Client: The target is an ArsR family transcriptional regulator from Neisseriaceae. The site mixes greasy helical surface with charged side chains, so a binder has to cover hydrocarbon without stranding polar groups away from water.

Target sequence: MEKPYLSNLLKLIAQPERMALLFALLEGDRNVNELAQALDLPATIVSTHLAKLRAEGIVEYTRYHRIIEYRLISEDAAEILYTLRRLSSRTEN

Starting minibinder, 92 residues: QHHLSYDLIEVIVKLIALIIKFFEEKKKGDEAGAAEAKRQVEELKAKYGEEDPELAALIDAFEGKAADAEDPDAASEEMLLRVLTFAKREAQ

A model of the two together, with the target as the first chain:
């Protein structure tokens, strides 16, 4: 095996703060401050996570005027997150 | 209200993390770290395996790969794919 793709991807996703951040982005594009408020995390921590995720091709941002919004762009990450969310909804049913 | 699926997501996430850790520690040659990760996987089977026989079977597959891991990266990728396939079936 030359490079463990799934191991690297899941390591990124499974970190608790990053997972919560990615679940929020699954619901819609968000800026840093919205994510920080939703997750009750410092904006600097959120920015650090987003930079890591962007470097790995998981998220990207779009600039509209003075607003920078992040969006989830990895199809594999989205599929994994969707699966995990559906498991959660089974618990609530 | 059933809590099984919510507990299942936490178990799956923990299992994923432990599988990754186990094979990373094996690759480094850290037998104590690998053994601790394996012990925690066995703890998940002890807690949830009677309630969830498919989870127990998945953990048994991990233990087989853990014992015969000539290529830790390949074994990790194969086991992680199996865990995701299991999660996908349970989410249906």
């Amino acid at each position: 095996m030359e490079k463990p793709y799934l191991s690297n991807l899941l390591k990124l996703i499974a970190q608790p703060e990053r997972m919560a951040l990615l679940f929020a982005l699954l619901e819609g594009d968000r800026n840093v401050n919205e994510l920080a408020q939703a997750l009750d995390l410092p904006a600097t921590i959120v920015s650090t996570h987003l930079a890591k995720l962007r470097a790995e091709g998981i998220v990207e941002y779009t600039r509209y005027h003075r607003i920078i919004e992040y969006r989830l762009i990895s199809e594999d990450a989205a599929e994994i997150l969707y699966t995990l969310r559906r498991l959660s909804s089974r618990t609530e049913n | 209200q059933h809590h099984l699926s919510y507990d299942l997501i936490e178990v799956i996430v923990k299992l994923i993390a432990l599988i990754i850790k186990f094979f990373e520690e094996k690759k480094k040659g850290d037998e104590a770290g690998a053994a601790e990760a394996k012990r925690q996987v066995e703890e998940l089977k002890a807690k949830y395996g009677e309630e969830d026989p498919e989870l127990a079977a998945l953990i048994d597959a991990f233990e087989g790969k853990a014992a015969d891991a000539e290529d830790p990266d390949a074994a990790s990728e194969e086991m992680l794919l199996r865990v995701l396939t299991f999660a996908k079936r349970e989410a249906q």

Consultant: Nothing here comes from an assay; every structure and every effect on binding is a prediction.

Client: Binder A91, in helix 4, rests against target L87, and its backbone hydrogen-bonds to target R86. Does A91->W give better predicted affinity than the start?

Consultant: No, far poorer predicted affinity. The variant has no reliable bound arrangement, perhaps because an indole cannot fit where a methyl group sits. The start remains the incumbent, our best design so far.

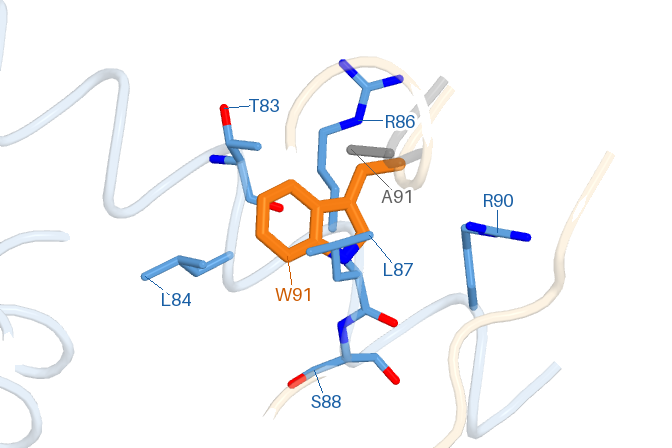
A91->W is overlaid on the earlier pose near target R86, L87 and R90, with the old side chain gray, the new one orange and target residues blue. Each close-up shows one of several predicted models, with close polar atoms joined by dashes; some don't hold up in repeat predictions, and the text doesn't count them.

Client: Binder E77, in helix 4, lies against target P4, Y5 and L6 and hydrogen-bonds to the backbone of Y5, L6 and S7. Does E77->P improve modelled recognition?

Consultant: No, modelled recognition worsens sharply, and no convincing complex forms. Proline removes a carboxylate suited to the exposed amides at the start of a target helix, and it may also distort the binder's own helix.

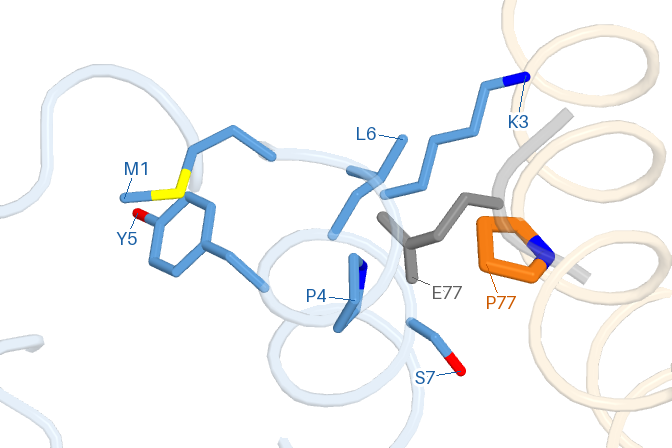
E77->P is shown with target P4, Y5, L6 and S7.

Client: Binder L4 is a loop residue with no lasting target contact. Is L4->S a predicted upgrade for binding?

Consultant: No, it's computed to be a sideways move. Serine finds no steady partner either, which probably explains the indifference. Leucine stays.

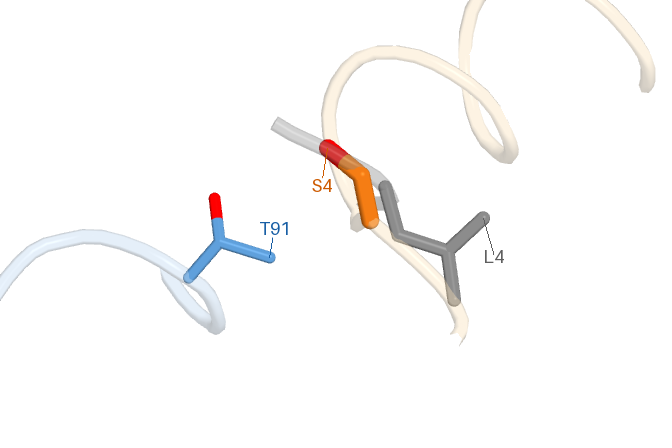
L4->S is shown with target T91.

Client: Binder I16, in helix 1, leans on target L10. Would the I16->V variant be expected to bind less well than the incumbent?

Consultant: Yes, less well, by the prediction. Valine still reaches target L10, but with one carbon fewer it probably covers that leucine less snugly.

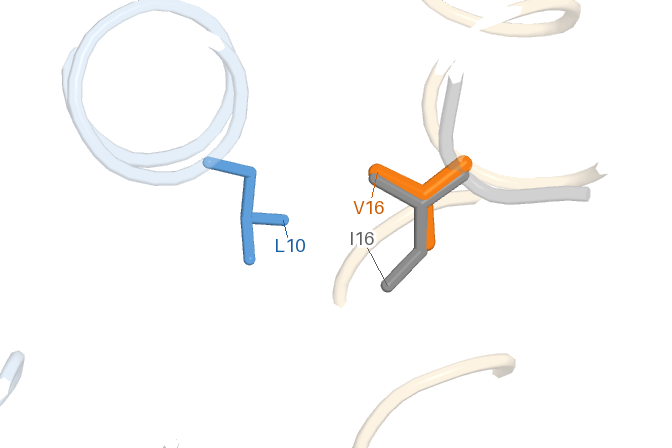
I16->V is shown with target L10.

Client: In helix 4, binder D73 touches target P4, while binder E77 holds the nearby target backbone. Is D73->N + E77->R predicted to be favourable for binding?

Consultant: No, it's predicted to be strongly unfavourable, with no dependable placement on the target. A positive charge is plausibly unwelcome at a helix's amino end, although the two mutations' effects can't be separated.

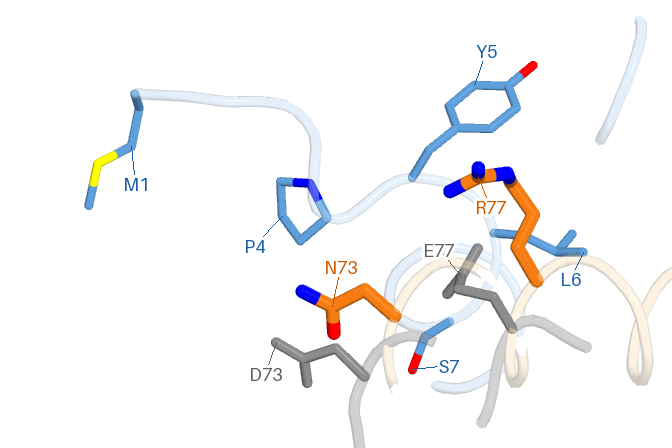
D73->N + E77->R is shown with target P4, Y5, L6 and S7.

Client: Binder A17, in helix 1, makes no consistent contact. Is A17->N predicted to strengthen or weaken binding?

Consultant: It's predicted to strengthen it, and this variant becomes the incumbent. Asparagine just grazes target A14. Its amide may offer a polar contact that alanine cannot, though so light a touch explains little.

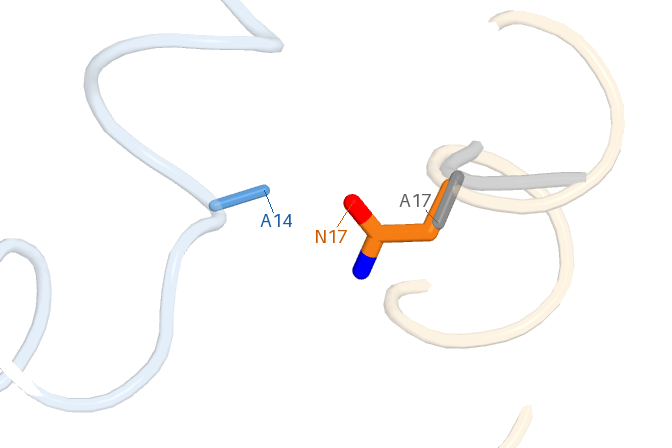
A17->N is shown with target A14.

Client: Binder Q1, in the opening loop, has no regular partner. Does adding Q1->N give better computed affinity?

Consultant: No, computed affinity is about equal. Asparagine brushes target R90, apparently too lightly to matter, and the incumbent is unchanged.

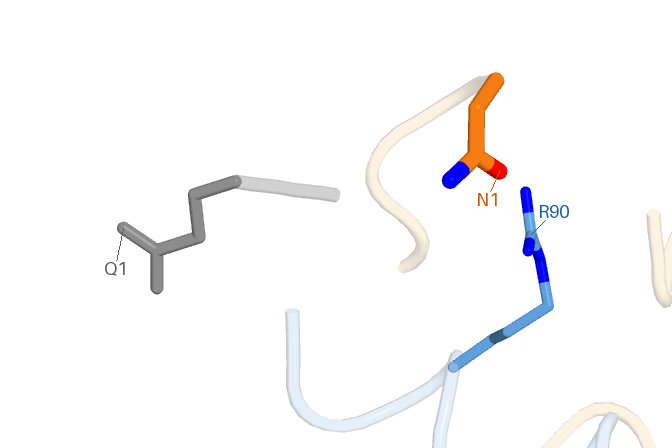
Q1->N is shown near target R90, with the old binder overlaid on the new pose.

Client: Binder H2, in the same loop, lies against target R90. Does H2->N improve predicted recognition?

Consultant: No, predicted recognition is unaffected. The contact disappears, which suggests that it contributes little. Histidine stays.

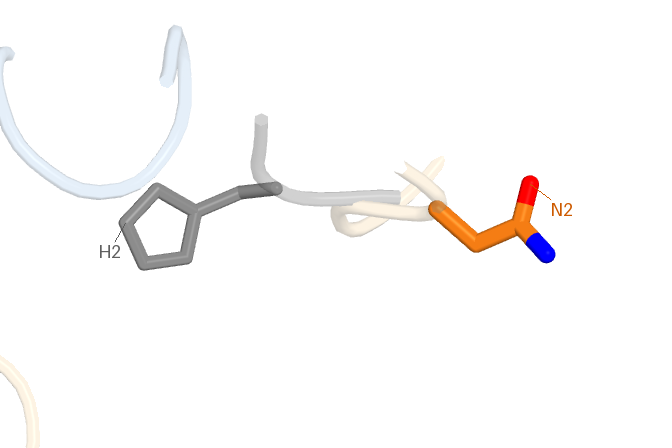
H2->N is shown with the old binder overlaid on the new pose and no target residue close enough to draw.

Client: Binder V13, in helix 1, lightly touches target A14, M19 and L84. Is V13->K a predicted upgrade for binding?

Consultant: No, it's a large predicted downgrade. Lysine presses against target M19, and binder E77 loses its packing against target Y5. The likely cost is putting a long, charged side chain among nonpolar groups that cannot replace its surrounding water.

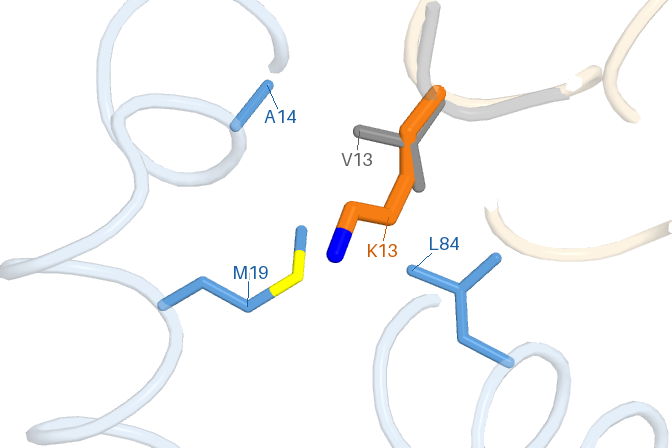
V13->K is shown with target A14, M19 and L84.

Client: Binder L8, in helix 1, skims target L87, and binder E77 caps the target's first helix. Would L8->A + E77->Q be expected to bind less well?

Consultant: Yes, it's expected to bind far less well. Binder A8 and I12 both settle against target L87, but Q77 only grazes target Y5 and L6, without the backbone hydrogen bonds. Losing the carboxylate is a plausible cause, though neither mutation appears alone.

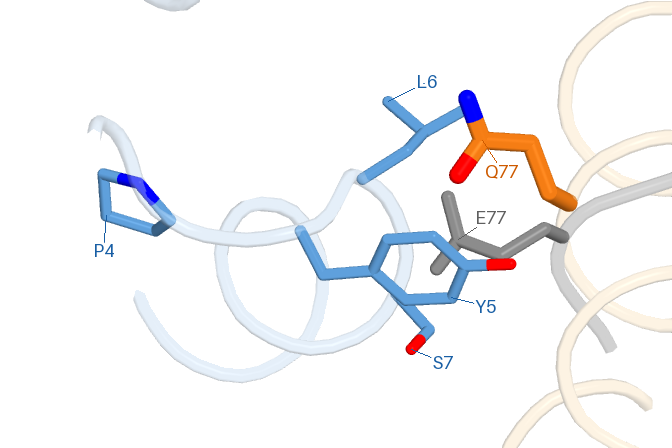
E77->Q is shown with target P4, Y5, L6 and S7.

Client: Binder H2 still meets target R90 in the incumbent. Is H2->E a favourable change for modelled binding?

Consultant: It's modelled as neutral, so it isn't kept. Glutamate could in principle pair with arginine, but it makes no persistent contact, perhaps because this end of the chain is mobile.

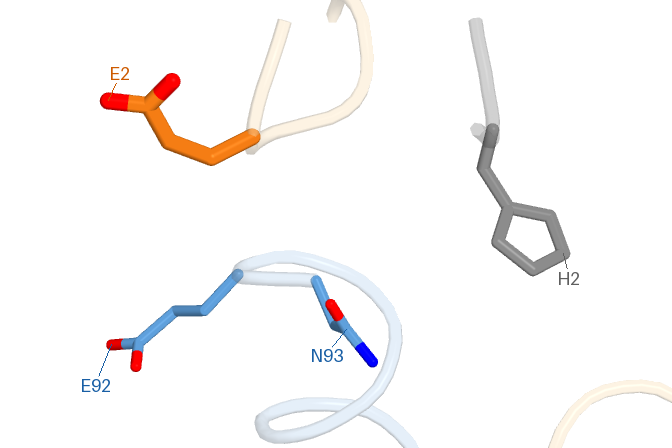
H2->E is shown near target E92 and N93, with the old binder overlaid on the new pose.

Client: Is H2->Q, replacing that same histidine beside target R90, predicted to strengthen or weaken binding?

Consultant: Neither; predicted binding stays about the same, and the incumbent stands. Like asparagine and glutamate, glutamine gives up the contact without evident cost, so it seems dispensable.

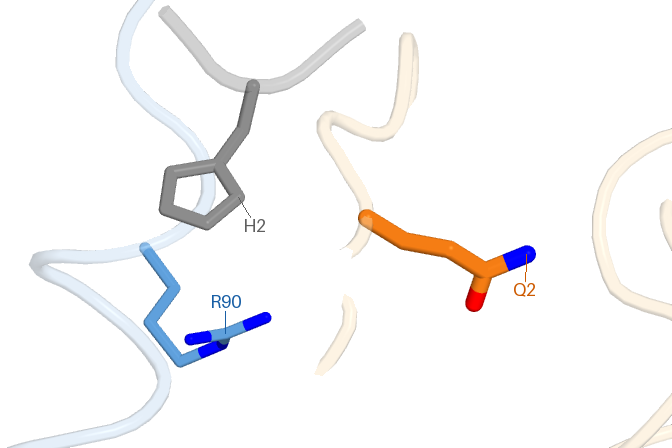
H2->Q is shown near target R90, with the old binder overlaid on the new pose.

Client: Binder Q1 has no steady partner, and binder I12, in helix 1, only just reaches target L84 and L87. Does Q1->N + I12->V give better predicted affinity?

Consultant: Yes, better predicted affinity, and both join N17 in the incumbent. Binder N1 brushes target R90. Binder V12 and L8 now nestle against target L87, while binder A91 lets go of it. Since Q1->N alone is neutral, I12->V is the likelier contributor, perhaps because a smaller side chain lets helix 1 sit closer.

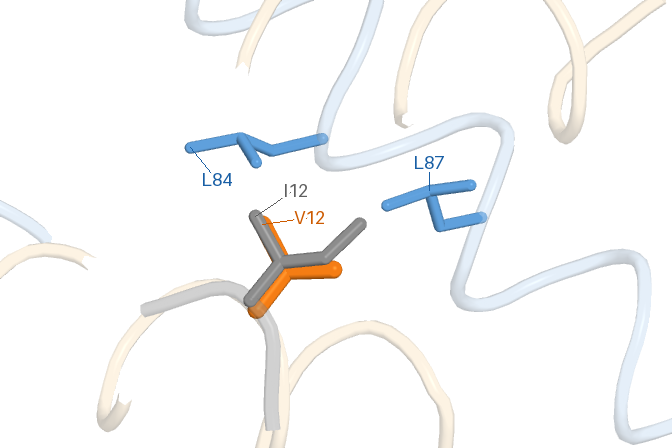
I12->V is shown with target L84 and L87.

Client: In helix 4, the binder's own L84 contacts target L6 and I80, while binder A91 touches target R86 and hydrogen-bonds to it through the backbone. Does L84->A + A91->S improve computed recognition?

Consultant: No, computed recognition worsens greatly, leaving no trustworthy bound structure. Trimming the leucine probably opens a hydrophobic gap, and serine may weaken the helix end, but either or both could be responsible.

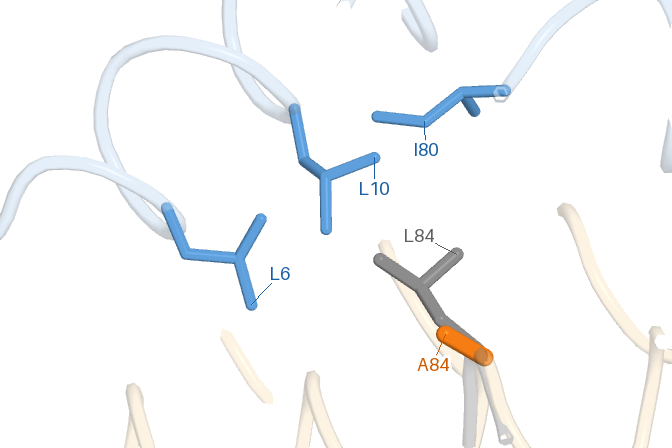
L84->A is overlaid on the earlier pose near target L6, L10 and I80.

Client: Binder I9, in helix 1, sits against target L84 and S88. Binder E77 touches target P4 and L6 and bonds to the backbone of Y5, L6 and S7. Is I9->A + E77->D a predicted upgrade for binding?

Consultant: Yes, it's a predicted upgrade, and both are carried forward. Binder A9 fits against target L84, L87 and S88. Binder D77 gives up the backbone bonds, instead touching target K3 and S7 and hydrogen-bonding to S7.

Elsewhere, binder L4 pairs backbone to backbone with target R90 and E92, and binder D7 hydrogen-bonds to target S88. Binder V12, I20 and D73 lose their packing against target L87, L10 and P4, respectively. The shorter side chains may let the binder reseat while keeping an acid near the target's first helix, but neither mutation can take the credit alone.

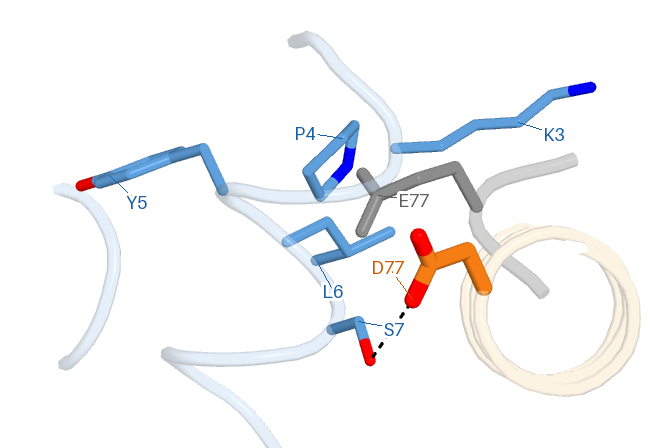
E77->D is shown with target K3, P4, Y5, L6 and S7.

Client: Binder H3, in the opening loop, makes glancing contact with target S89, R90, T91 and E92. Would H3->Y be expected to bind less well?

Consultant: No, it's expected to bind about as well. Tyrosine lies against target R90, but that contact seems to add little, and histidine stays.

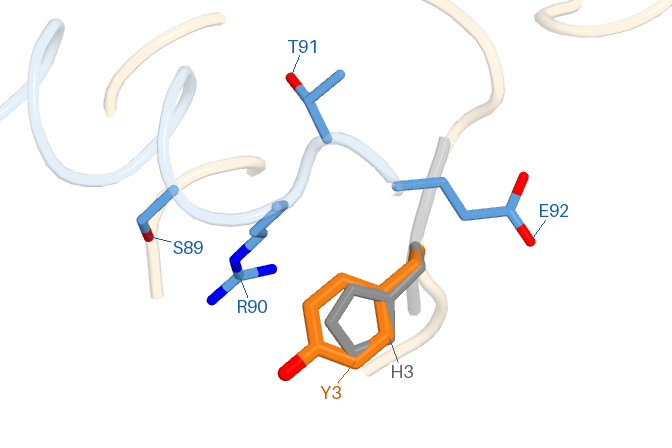
H3->Y is shown with target S89, R90, T91 and E92.

Client: Which design comes out best overall?

Consultant: The one carrying Q1->N + I9->A + I12->V + A17->N + E77->D. It is predicted to bind far better than the start, and its interface is modelled with confidence.

Its sequence is: NHHLSYDLAEVVVKLINLIIKFFEEKKKGDEAGAAEAKRQVEELKAKYGEEDPELAALIDAFEGKAADAEDPDAASDEMLLRVLTFAKREAQ

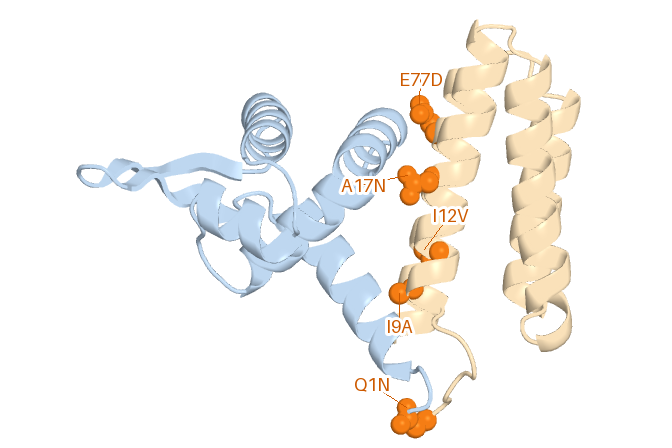
The whole final complex is shown with the target pale blue, the binder pale orange and the side chains that differ from the start as orange spheres.

Client: What does this target want from a binder?

Consultant: The predictions favour a nonpolar centre supplied by two helices. On helix 1, binder A9 and V13 together cover target M19, L84 and L87, and binder I16 meets target L10. On helix 4, binder L80, L81 and L84 cover target L6, L10 and I80. Size preferences are local: isoleucine beats valine at binder position 16, whereas the smaller A9 and V12 each belong to a favoured pair of mutations.

Around that centre, they favour polar partners. In the best design, binder N17 hydrogen-bonds to the backbone of target A14, and binder E78 and K88 form salt bridges with target K3 and E79, respectively. Binder position 77 appears to want an acid, even without the backbone bonds. The binder's opening loop holds on through D7 and the backbone of L4, while single substitutions at positions 1 to 4 make little difference.

They argue against lysine at binder position 13, tryptophan at 91 and proline at 77. On the less direct evidence of paired mutations, they also discourage arginine or glutamine at 77, and alanine at 84 together with serine at 91.